# Minibinder design against a PPOX class probable F420-dependent enzyme

Target sequence: MIPPDLDEFWAEPRLATLGTVRPDGSPHLVPVKAMRQDEAFWVLTRRDSVKVRNVLATGRASLAEHTRTTWVSVEGKARIRYDADLLAAARTAYERRHGNPSTWGDCVLVVEVDRVLHGS

Starting binder sequence: SLIEELGATAYPFPIPLNADYAASHIELPMEVGEDDPRVQRLMERLRERFPGVRVSYERAPGYPPYIQLVASKEVAEKYRERFREEVRKQ

Predicted starting complex, target first:
């Protein structure tokens, strides 16, 4: 559950770092344009990507954003969704937050947040 | 310094991503590409100064690129103060 006093942290669009775990246990960390939806985060991505393969294997992911002085990292259960309704909603959320339409993603990586770390 | 020459902004602390990993970012201006010789030299210097840290150039459309330094929790703790000093000096 995300503390409500962190809601303003995501008011401004920022690039996030998505963390997933490779089969050998090492981190896979890539920039993503994430969209917060209540207690979840959505990432439009490609089903043939390393991040998707890692999520399919482990069922977990993390997302971190930071300002010059503060940071928030969220972690949770992750799954890959292919349904057309969610994909359309994710494209709308993507454009609203990041300012341009997404034309290349074919699935939605969903992180249901169950742990939050933050600091400064 | 290379950070000043590049017009870069270094964030002063590693950010825990989860229990096992931390990352630090050096943000670059939008126009600075990965094959800029100053970027390549800075990444080489960072790899030399911080063995065991992964250094990469990362970018997504519409956002400034950045150099990312990634370490395990153990390695990040080993280098924490040295990285803060390196960033502050620049």
């Amino acid at each position: 559950m995300i503390p409500p006093d962190l809601d303003e942290f995501w008011a401004e669009p920022r690039l996030a770092t998505l963390g997933t775990v490779r089969p050998d246990g090492s981190p896979h960390l890539v920039p993503v344009k994430a969209m917060r939806q209540d207690e979840a985060f959505w990432v439009l991505t490609r089903r043939d990507s390393v991040k998707v393969r890692n999520v399919l294997a482990t069922g977990r992911a993390s997302l971190a954003e930071h300002t010059r002085t503060t940071w928030v990292s969220v972690e949770g259960k992750a799954r890959i969704r292919y349904d057309a309704d969610l994909l359309a909603a994710a494209r709308t959320a993507y454009e609203r937050r990041h300012g341009n339409p997404s034309t290349w993603g074919d699935c939605v990586l969903v992180v249901e947040v169950d742990r939050v770390l933050h600091g400064s | 310094s290379l950070i000043e020459e590049l017009g870069a902004t270094a964030y002063p602390f590693p950010i825990p991503l989860n229990a096992d990993y931390a990352a630090s970012h050096i943000e670059l201006p939008m126009e600075v590409g990965e094959d800029d010789p100053r970027v390549q030299r800075l990444m080489e210097r960072l790899r030399e100064r911080f063995p065991g840290v992964r250094v990469s150039y990362e970018r997504a459309p519409g956002y400034p690129p950045y150099i990312q330094l990634v370490a395990s929790k153990e390695v990040a703790e080993k280098y924490r103060e040295r990285f803060r000093e390196e960033v502050r000096k620049q």

All structures, and the effect of every mutation, were inferred from computational predictions rather than measured.

## Step 1: Thr9 to Lys

Binding was modelled for Thr9 to Lys, and the mutation hurt it. Thr9, on the binder's first strand, had only grazed target Arg68, and the variant could not be placed reliably on the target. A positive lysine beside an arginine may have caused repulsion. The starting design was kept.

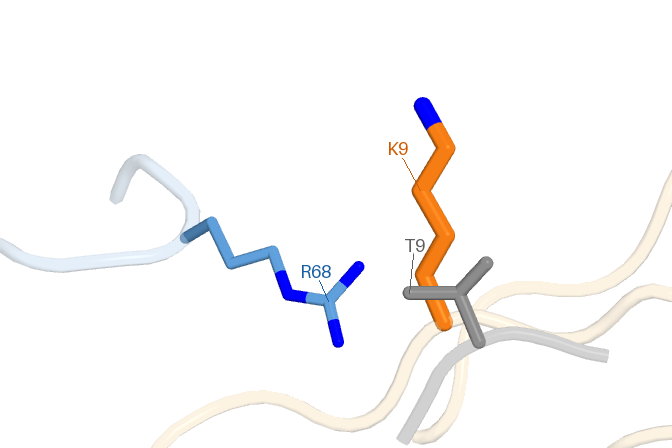
Binder Thr9 to Lys beside target Arg68, with the old side chain in gray, the new one in orange and the target residue in blue. In every panel, a dashed line is a polar contact in that particular model; only those that persist from model to model count as bonds in the text.

## Step 2: Tyr63 to Phe and Gln68 to Arg

Tyr63 to Phe with Gln68 to Arg, compared with the starting design, was predicted to reduce affinity. The binder's loop residue Tyr63 had rested against target Arg14, Leu15 and Lys33 and hydrogen-bonded to His98. Binder Gln68, on the fourth strand, had brushed target Thr17 and Leu29. The variant had no dependable binding mode and was dropped. Either the missing hydroxyl or the added charge could have been responsible.

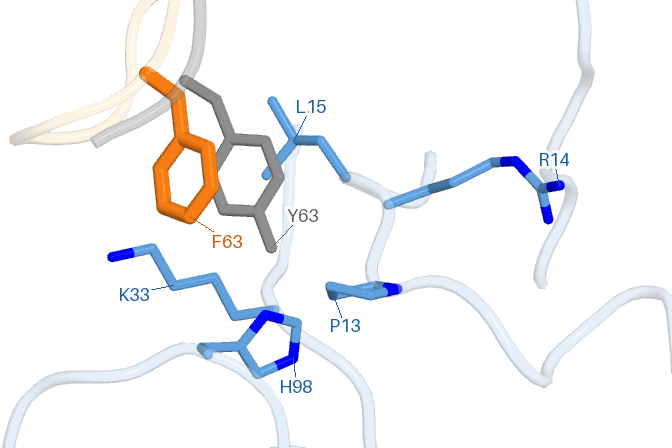
Tyr63 to Phe, overlaid on the earlier pose, with target Arg14, Leu15, Lys33 and His98.

## Step 3: Phe13 to Leu and Ile15 to Gln

Once the binder acquired Phe13 to Leu and Ile15 to Gln, the complex was predicted to be less stable. Both first-strand residues had leaned on target Trp71, with Phe13 also meeting target Thr69 and Ile15 meeting target His66. The variant's placement was uncertain, perhaps because a smaller side chain and a polar one covered this aromatic patch poorly. Neither mutation was kept.

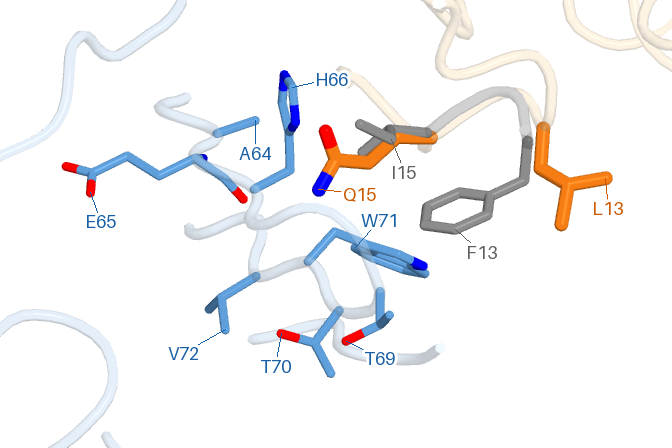
Phe13 to Leu and Ile15 to Gln, overlaid near target His66, Thr69 and Trp71.

## Step 4: Pro12 to Ile

When the binder underwent Pro12 to Ile, its complex was expected to form far more readily. Pro12, in the first strand, had skimmed target Arg68, and Ile12 made no lasting contact. Nearby, binder Phe13 gained packing against target His66, while binder Ile15 left target Trp71 and binder Leu17 lost its backbone hydrogen bond to target Ser73.

These contacts did not explain so large a gain. Proline restricts the backbone and lacks an amide hydrogen, whereas isoleucine suits strands, so the benefit may have come from the strand's shape. This became the best design so far.

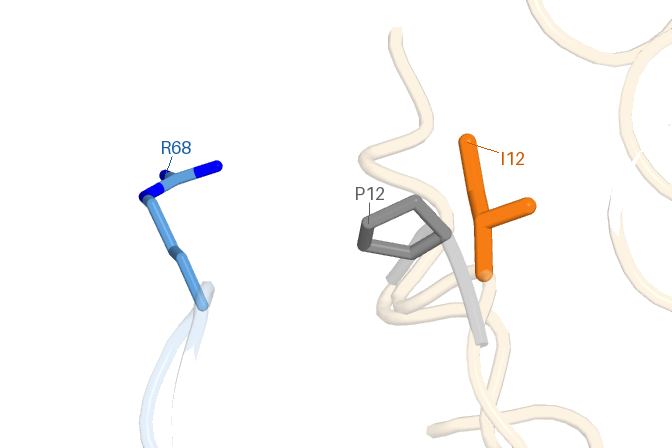
Pro12 to Ile beside target Arg68.

## Step 5: Asn18 to Arg and Ala19 to Asn

In predicted binding, the variant with Asn18 to Arg and Ala19 to Asn was improved. Both positions lay in the loop after the binder's first strand. Asn18 had simply rested against target Glu75, whereas Arg18 formed a salt bridge with it, lay along target Gly19, Thr20, Val21, Ala61 and Ser62, and made a backbone hydrogen bond to Ser62. It also approached the like charge of target Arg60.

Binder Asn19 packed against target Val21, which alanine had hardly reached, and hydrogen-bonded to the backbone of target Gly25. The longer polar side chains plausibly helped through their reach, though their contributions were not separated. Both were carried forward.

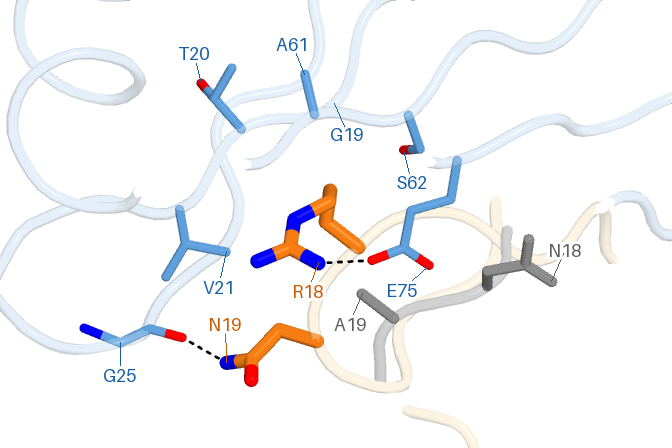
Asn18 to Arg and Ala19 to Asn, with the old binder overlaid, near target Val21, Gly25, Ser62 and Glu75.

## Step 6: Ala23 to Val

Against the best design so far, Ala23 to Val likely lost heavily on predicted binding. Ala23, on the binder's second strand, had lightly touched target Leu29. With valine, no trustworthy complex emerged, a result that this slight contact did not explain. Alanine stayed.

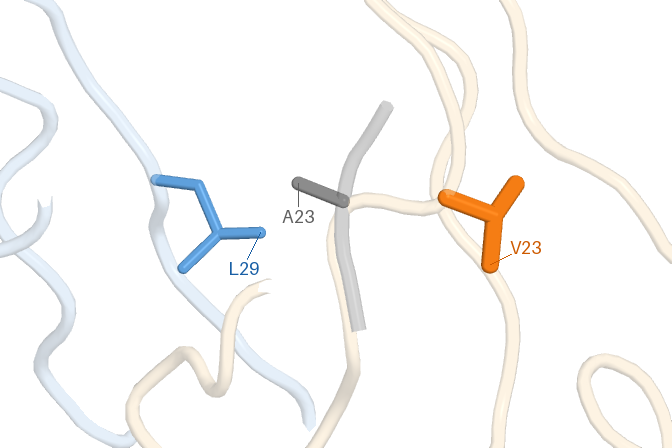
Ala23 to Val, overlaid beside target Leu29.

## Step 7: Ile15 to Leu

Binding was modelled for Ile15 to Leu, which hurt it badly. In the best design so far, binder Ile15 sat against target His66 and Trp71. The leucine variant found no clear position and was discarded. The two residues match in size and are both hydrophobic, so isoleucine's branching near the backbone may have mattered for fit or strand shape.

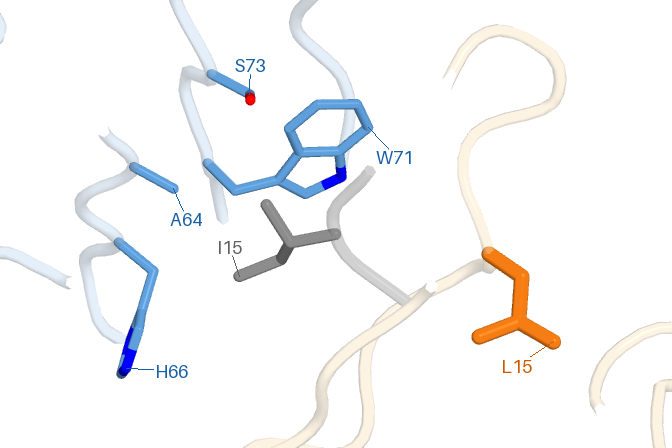
Ile15 to Leu, overlaid near target Ala64, His66, Trp71 and Ser73.

## Step 8: Tyr63 to Met and Tyr66 to Ala

Tyr63 to Met with Tyr66 to Ala was predicted to reduce affinity sharply. Binder Tyr63 had covered target Arg14, Leu15 and Lys33 and bonded to His98, while binder Tyr66, on the fourth strand, had rested on target Pro31. The variant could not be positioned with confidence and was rejected. Removing both rings probably cost packing surface, but neither loss was tested alone.

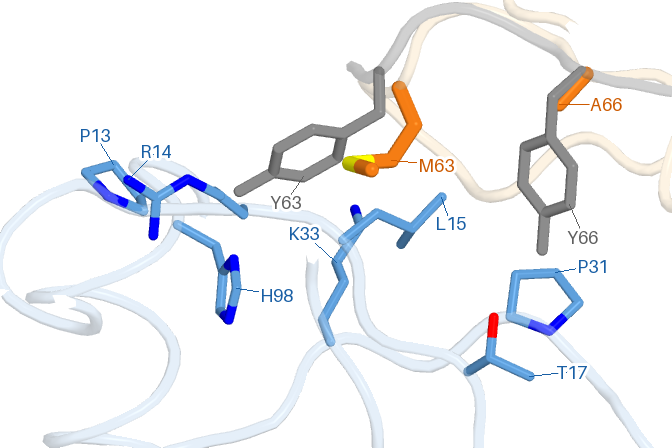
Tyr63 to Met and Tyr66 to Ala, overlaid near target Arg14, Leu15, Pro31, Lys33 and His98.

## Step 9: Arg18 to Asn and Tyr66 to Gln

With Arg18 to Asn and Tyr66 to Gln, the complex was computed to be much less stable. Asparagine lacked the charge for binder Arg18's salt bridge to target Glu75, and glutamine lacked the ring that binder Tyr66 had set against target Pro31. Either could have contributed, but the new geometry was too uncertain to interpret. Neither mutation was retained.

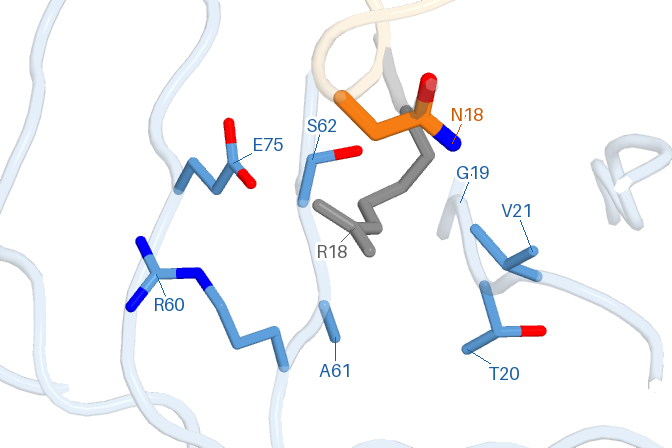
Arg18 to Asn, overlaid near target Val21, Arg60, Ser62 and Glu75.

## Step 10: Tyr21 to Val and Pro61 to Ala

After Tyr21 to Val and Pro61 to Ala, the complex was expected to form far less readily. Tyr21, on the binder's second strand, had lain against target Pro27, and the binder's loop residue Pro61 had made a backbone hydrogen bond to target Lys33. The variant lacked a convincing bound arrangement and was set aside. Lost aromatic packing and a looser loop were both possible causes.

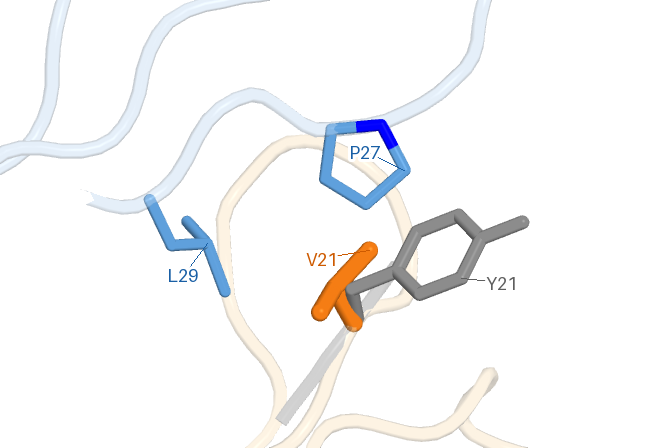
Tyr21 to Val, overlaid beside target Pro27 and Leu29.

## Step 11: Arg59 to Asn

In predicted binding, the Arg59 to Asn variant was severely impaired. This binder loop residue had made only glancing contact with target Pro31, yet its replacement left the complex poorly defined. The interface contacts did not account for the result. Arg59 was retained.

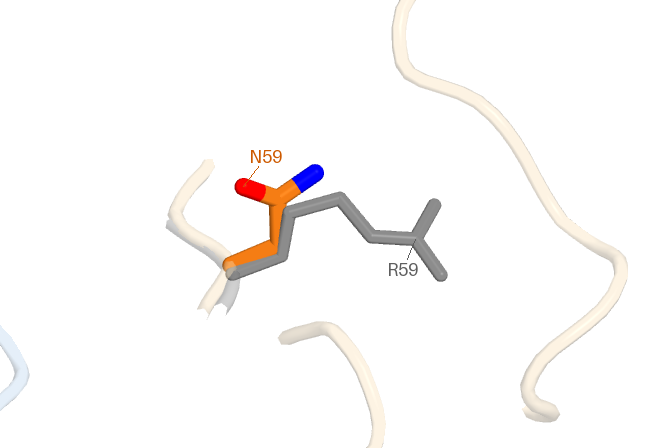
Arg59 to Asn, overlaid on the earlier pose, with no target residue close enough to draw.

## Step 12: Asn19 to Gln and Tyr63 to Glu

Against the best design so far, Asn19 to Gln with Tyr63 to Glu likely lost by a wide margin in computed binding. Binder Asn19 had met target Val21 and the Gly25 backbone, and binder Tyr63 had engaged target Arg14, Leu15, Lys33 and His98. No reliable new contacts could be assigned. Glutamate may have been a poor substitute for a ring despite the positive charges nearby, or glutamine may have been too long. Both were dropped.

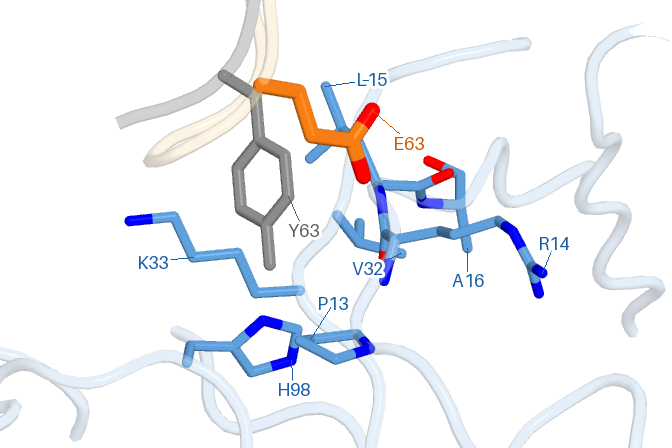
Tyr63 to Glu, overlaid near target Arg14, Leu15, Lys33 and His98.

## Step 13: Pro14 to Ile and Ala23 to Val

Binding was modelled for Pro14 to Ile with Ala23 to Val, and the pair helped. Binder Pro14, in the first strand, had made no persistent contact, whereas Ile14 packed against target Trp71 and formed a backbone hydrogen bond to target Ser73. Binder Val23 settled against the hydrophobic target Leu29.

Binder Ile15 also gained contact with target Ser62, and binder Pro16 gained a backbone hydrogen bond to that serine and packing against target Glu75. The hydrogen bonds from binder Asn19 to target Gly25 and from binder Tyr63 to target His98 disappeared.

Valine alone had fared badly in step 6, so Ile14 made the difference between those variants, perhaps by letting the strand adopt a position that also accommodated valine. Whether Val23 added anything remained unknown. Both mutations entered the best design so far.

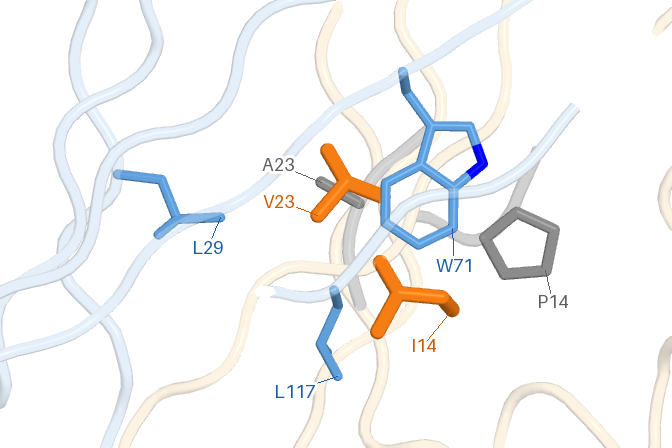
Pro14 to Ile and Ala23 to Val, with the old binder overlaid, near target Leu29, Trp71 and Leu117.

## Step 14: Ile12 to Val and Ile15 to Glu

Ile12 to Val with Ile15 to Glu was predicted to reduce affinity greatly. Binder Ile12 had only brushed target Trp71, but binder Ile15 had nestled among target Leu29, Ser62 and Ala64. The variant had no well-defined placement and was rejected. A charge in that uncharged patch was a plausible cause, though it was not isolated.

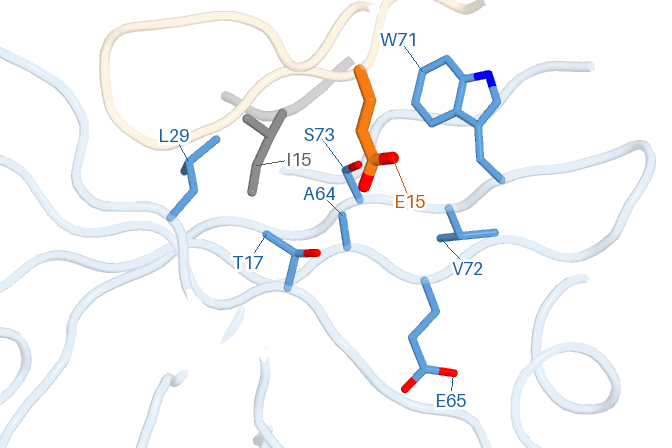
Ile15 to Glu, overlaid near target Thr17, Leu29, Ala64 and Trp71.

## Step 15: Glu58 to Arg

Once the binder acquired Glu58 to Arg, the complex was predicted to be far less stable. Glu58, on the binder's third strand, had packed against target Pro31 without a salt bridge to the target. Arginine left the binding mode unresolved, suggesting that its bulk or reversed charge fitted poorly here. Glutamate stayed.

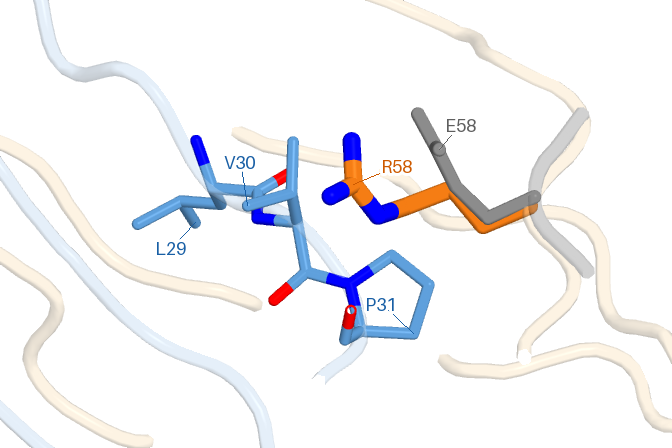
Glu58 to Arg, overlaid near target Leu29, Val30 and Pro31.

## Step 16: Glu31 to Asp and Glu58 to Arg

With Glu31 to Asp and Glu58 to Arg, the complex was expected to form much less readily. Binder Glu31 lay in a loop without sustained target contact, while binder Glu58 had met target Pro31. The variant again could not be placed securely and was discarded. Shortening the loop side chain evidently did not offset the arginine.

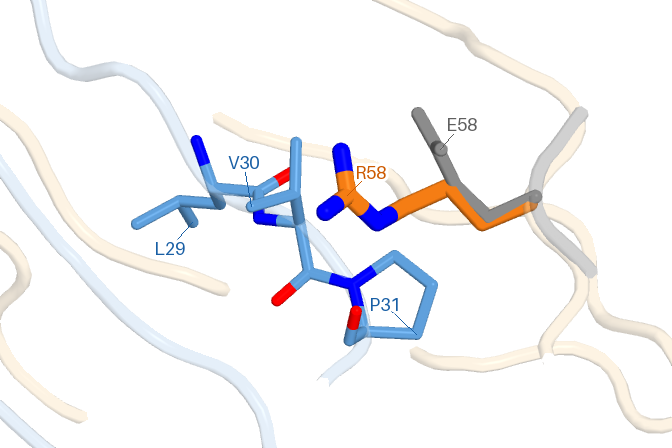
Glu58 to Arg on the earlier pose, beside target Leu29, Val30 and Pro31.

## Step 17: Glu58 to Arg and Tyr66 to Phe

In predicted binding, the variant with Glu58 to Arg and Tyr66 to Phe was strongly impaired. Binder position 58 exchanged packing against target Pro31 for a salt bridge with target Asp38. Binder Tyr66 had skimmed target Leu15, Thr17, Val30 and Pro31, whereas Phe66 only grazed target Asp38. Binder Gln68 also lost its packing against target Leu29 and its hydrogen bond to that residue's backbone. The binder appeared to have shifted, and the new salt bridge did not compensate. Neither mutation was kept.

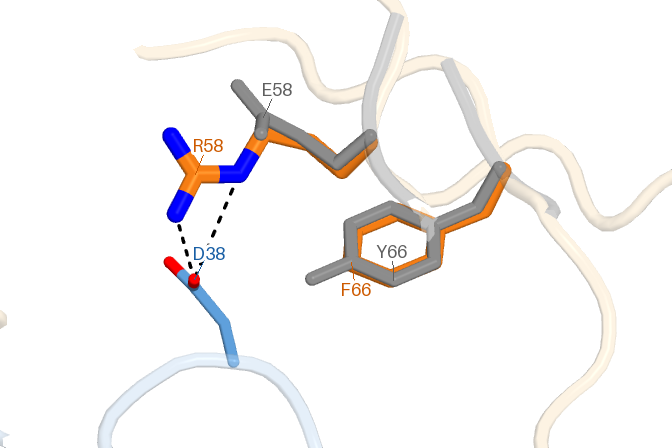
Glu58 to Arg and Tyr66 to Phe, with the old binder overlaid, beside target Asp38.

## Step 18: Pro16 to Thr and His25 to Asn

Against the best design so far, Pro16 to Thr with His25 to Asn likely lost on modelled binding. Binder Pro16, in the first strand, had packed against target Ser73, Glu75 and Leu117. Thr16 kept the backbone hydrogen bond to target Ser62, added another to Ser73, and packed against target Arg115 and Leu117. On the binder's second strand, Asn25 hydrogen-bonded to target His66, which His25 had by then only brushed.

Elsewhere, the binder gained contacts with target Thr17, Thr67 and His98, but its Gln68 lost the hydrogen bond to target Leu29. The contacts did not clearly explain the decline, and added hydrogen bonds were no guarantee of improvement. The pair was dropped.

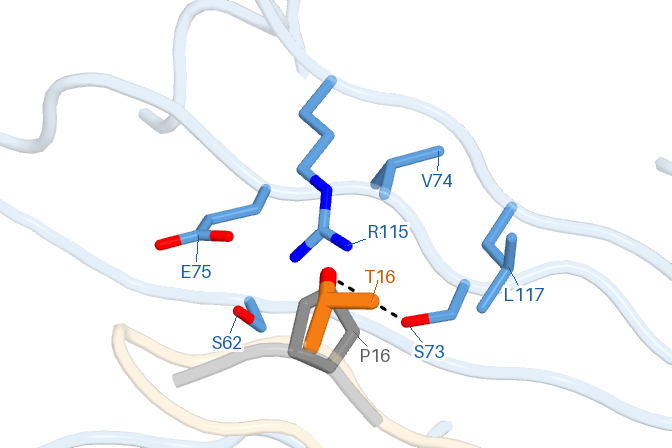
Pro16 to Thr among target Ser62, Ser73, Glu75, Arg115 and Leu117.

## Step 19: Phe13 to Ala and Tyr63 to Trp

Binding was modelled for Phe13 to Ala with Tyr63 to Trp, and the pair hurt it severely. Binder Phe13 had covered target Ala64, His66 and Trp71, and binder Tyr63 had rested on target Arg14, Leu15 and Lys33. The variant's contacts were too uncertain to assign. Alanine may have left a gap, or tryptophan may have crowded its site. Neither was adopted.

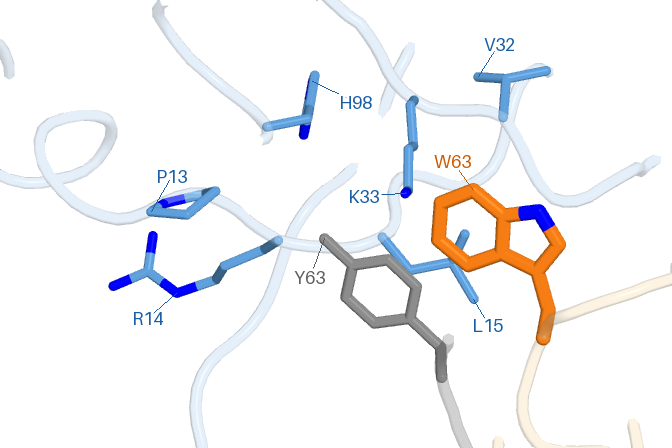
Tyr63 to Trp near target Arg14, Leu15, Lys33 and His98.

## The final design and what the target wants

The best design overall came from step 13 and was predicted to bind far better than the start. It carried Pro12 to Ile, Pro14 to Ile, Asn18 to Arg, Ala19 to Asn and Ala23 to Val.

Final binder sequence: SLIEELGATAYIFIIPLRNDYAVSHIELPMEVGEDDPRVQRLMERLRERFPGVRVSYERAPGYPPYIQLVASKEVAEKYRERFREEVRKQ

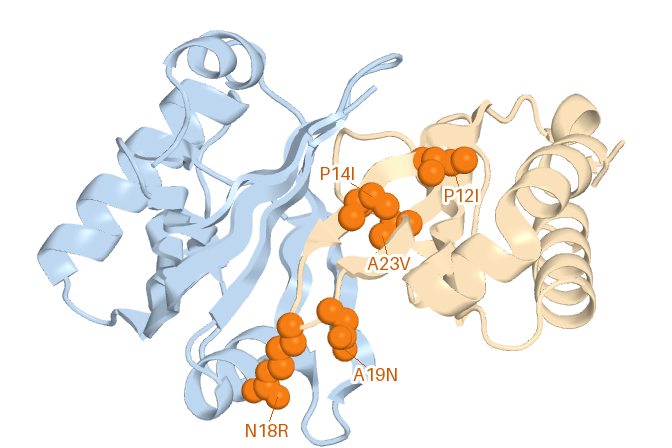
The final complex, with the target in pale blue, the binder in pale orange and the side chains that differ from the start as orange spheres.

The predictions favored a hydrophobic first strand in the binder. Its aromatic Tyr11 and Phe13 met target His66, its Phe13 and Ile14 met target Trp71, and its Ile15 met target Leu29 and Ala64. Backbone hydrogen bonds tied the strand to target Ser62 and Ser73. Isoleucine was preferred to proline at binder position 12 and, alongside Val23, at position 14, while Pro16 remained. In the following loop, Arg18 and Asn19 were favored as a pair, although Arg18 ended up against target Val21 without its earlier salt bridge.

Across the rest of the interface, binder Val23, Gln68 and Val70 gathered around target Leu29, binder Tyr21 covered target Pro27, and binder Asp20 formed a salt bridge with target Arg115. Binder Glu58 and Ala60 met target Pro31, while the ring of binder Tyr63 lay against target Arg14, Leu15 and Lys33.

The predictions disfavored Lys9, Leu15, Arg58 and Asn59 as single binder mutations, and Val23 while Pro14 remained. Polar residues at position 15, and replacements for the aromatic residues at 13, 21, 63 and 66, also fared poorly, but were only tried alongside other mutations. Overall, the predictions favored keeping those rings and presenting branched hydrophobic side chains on a strand able to hydrogen-bond to the target.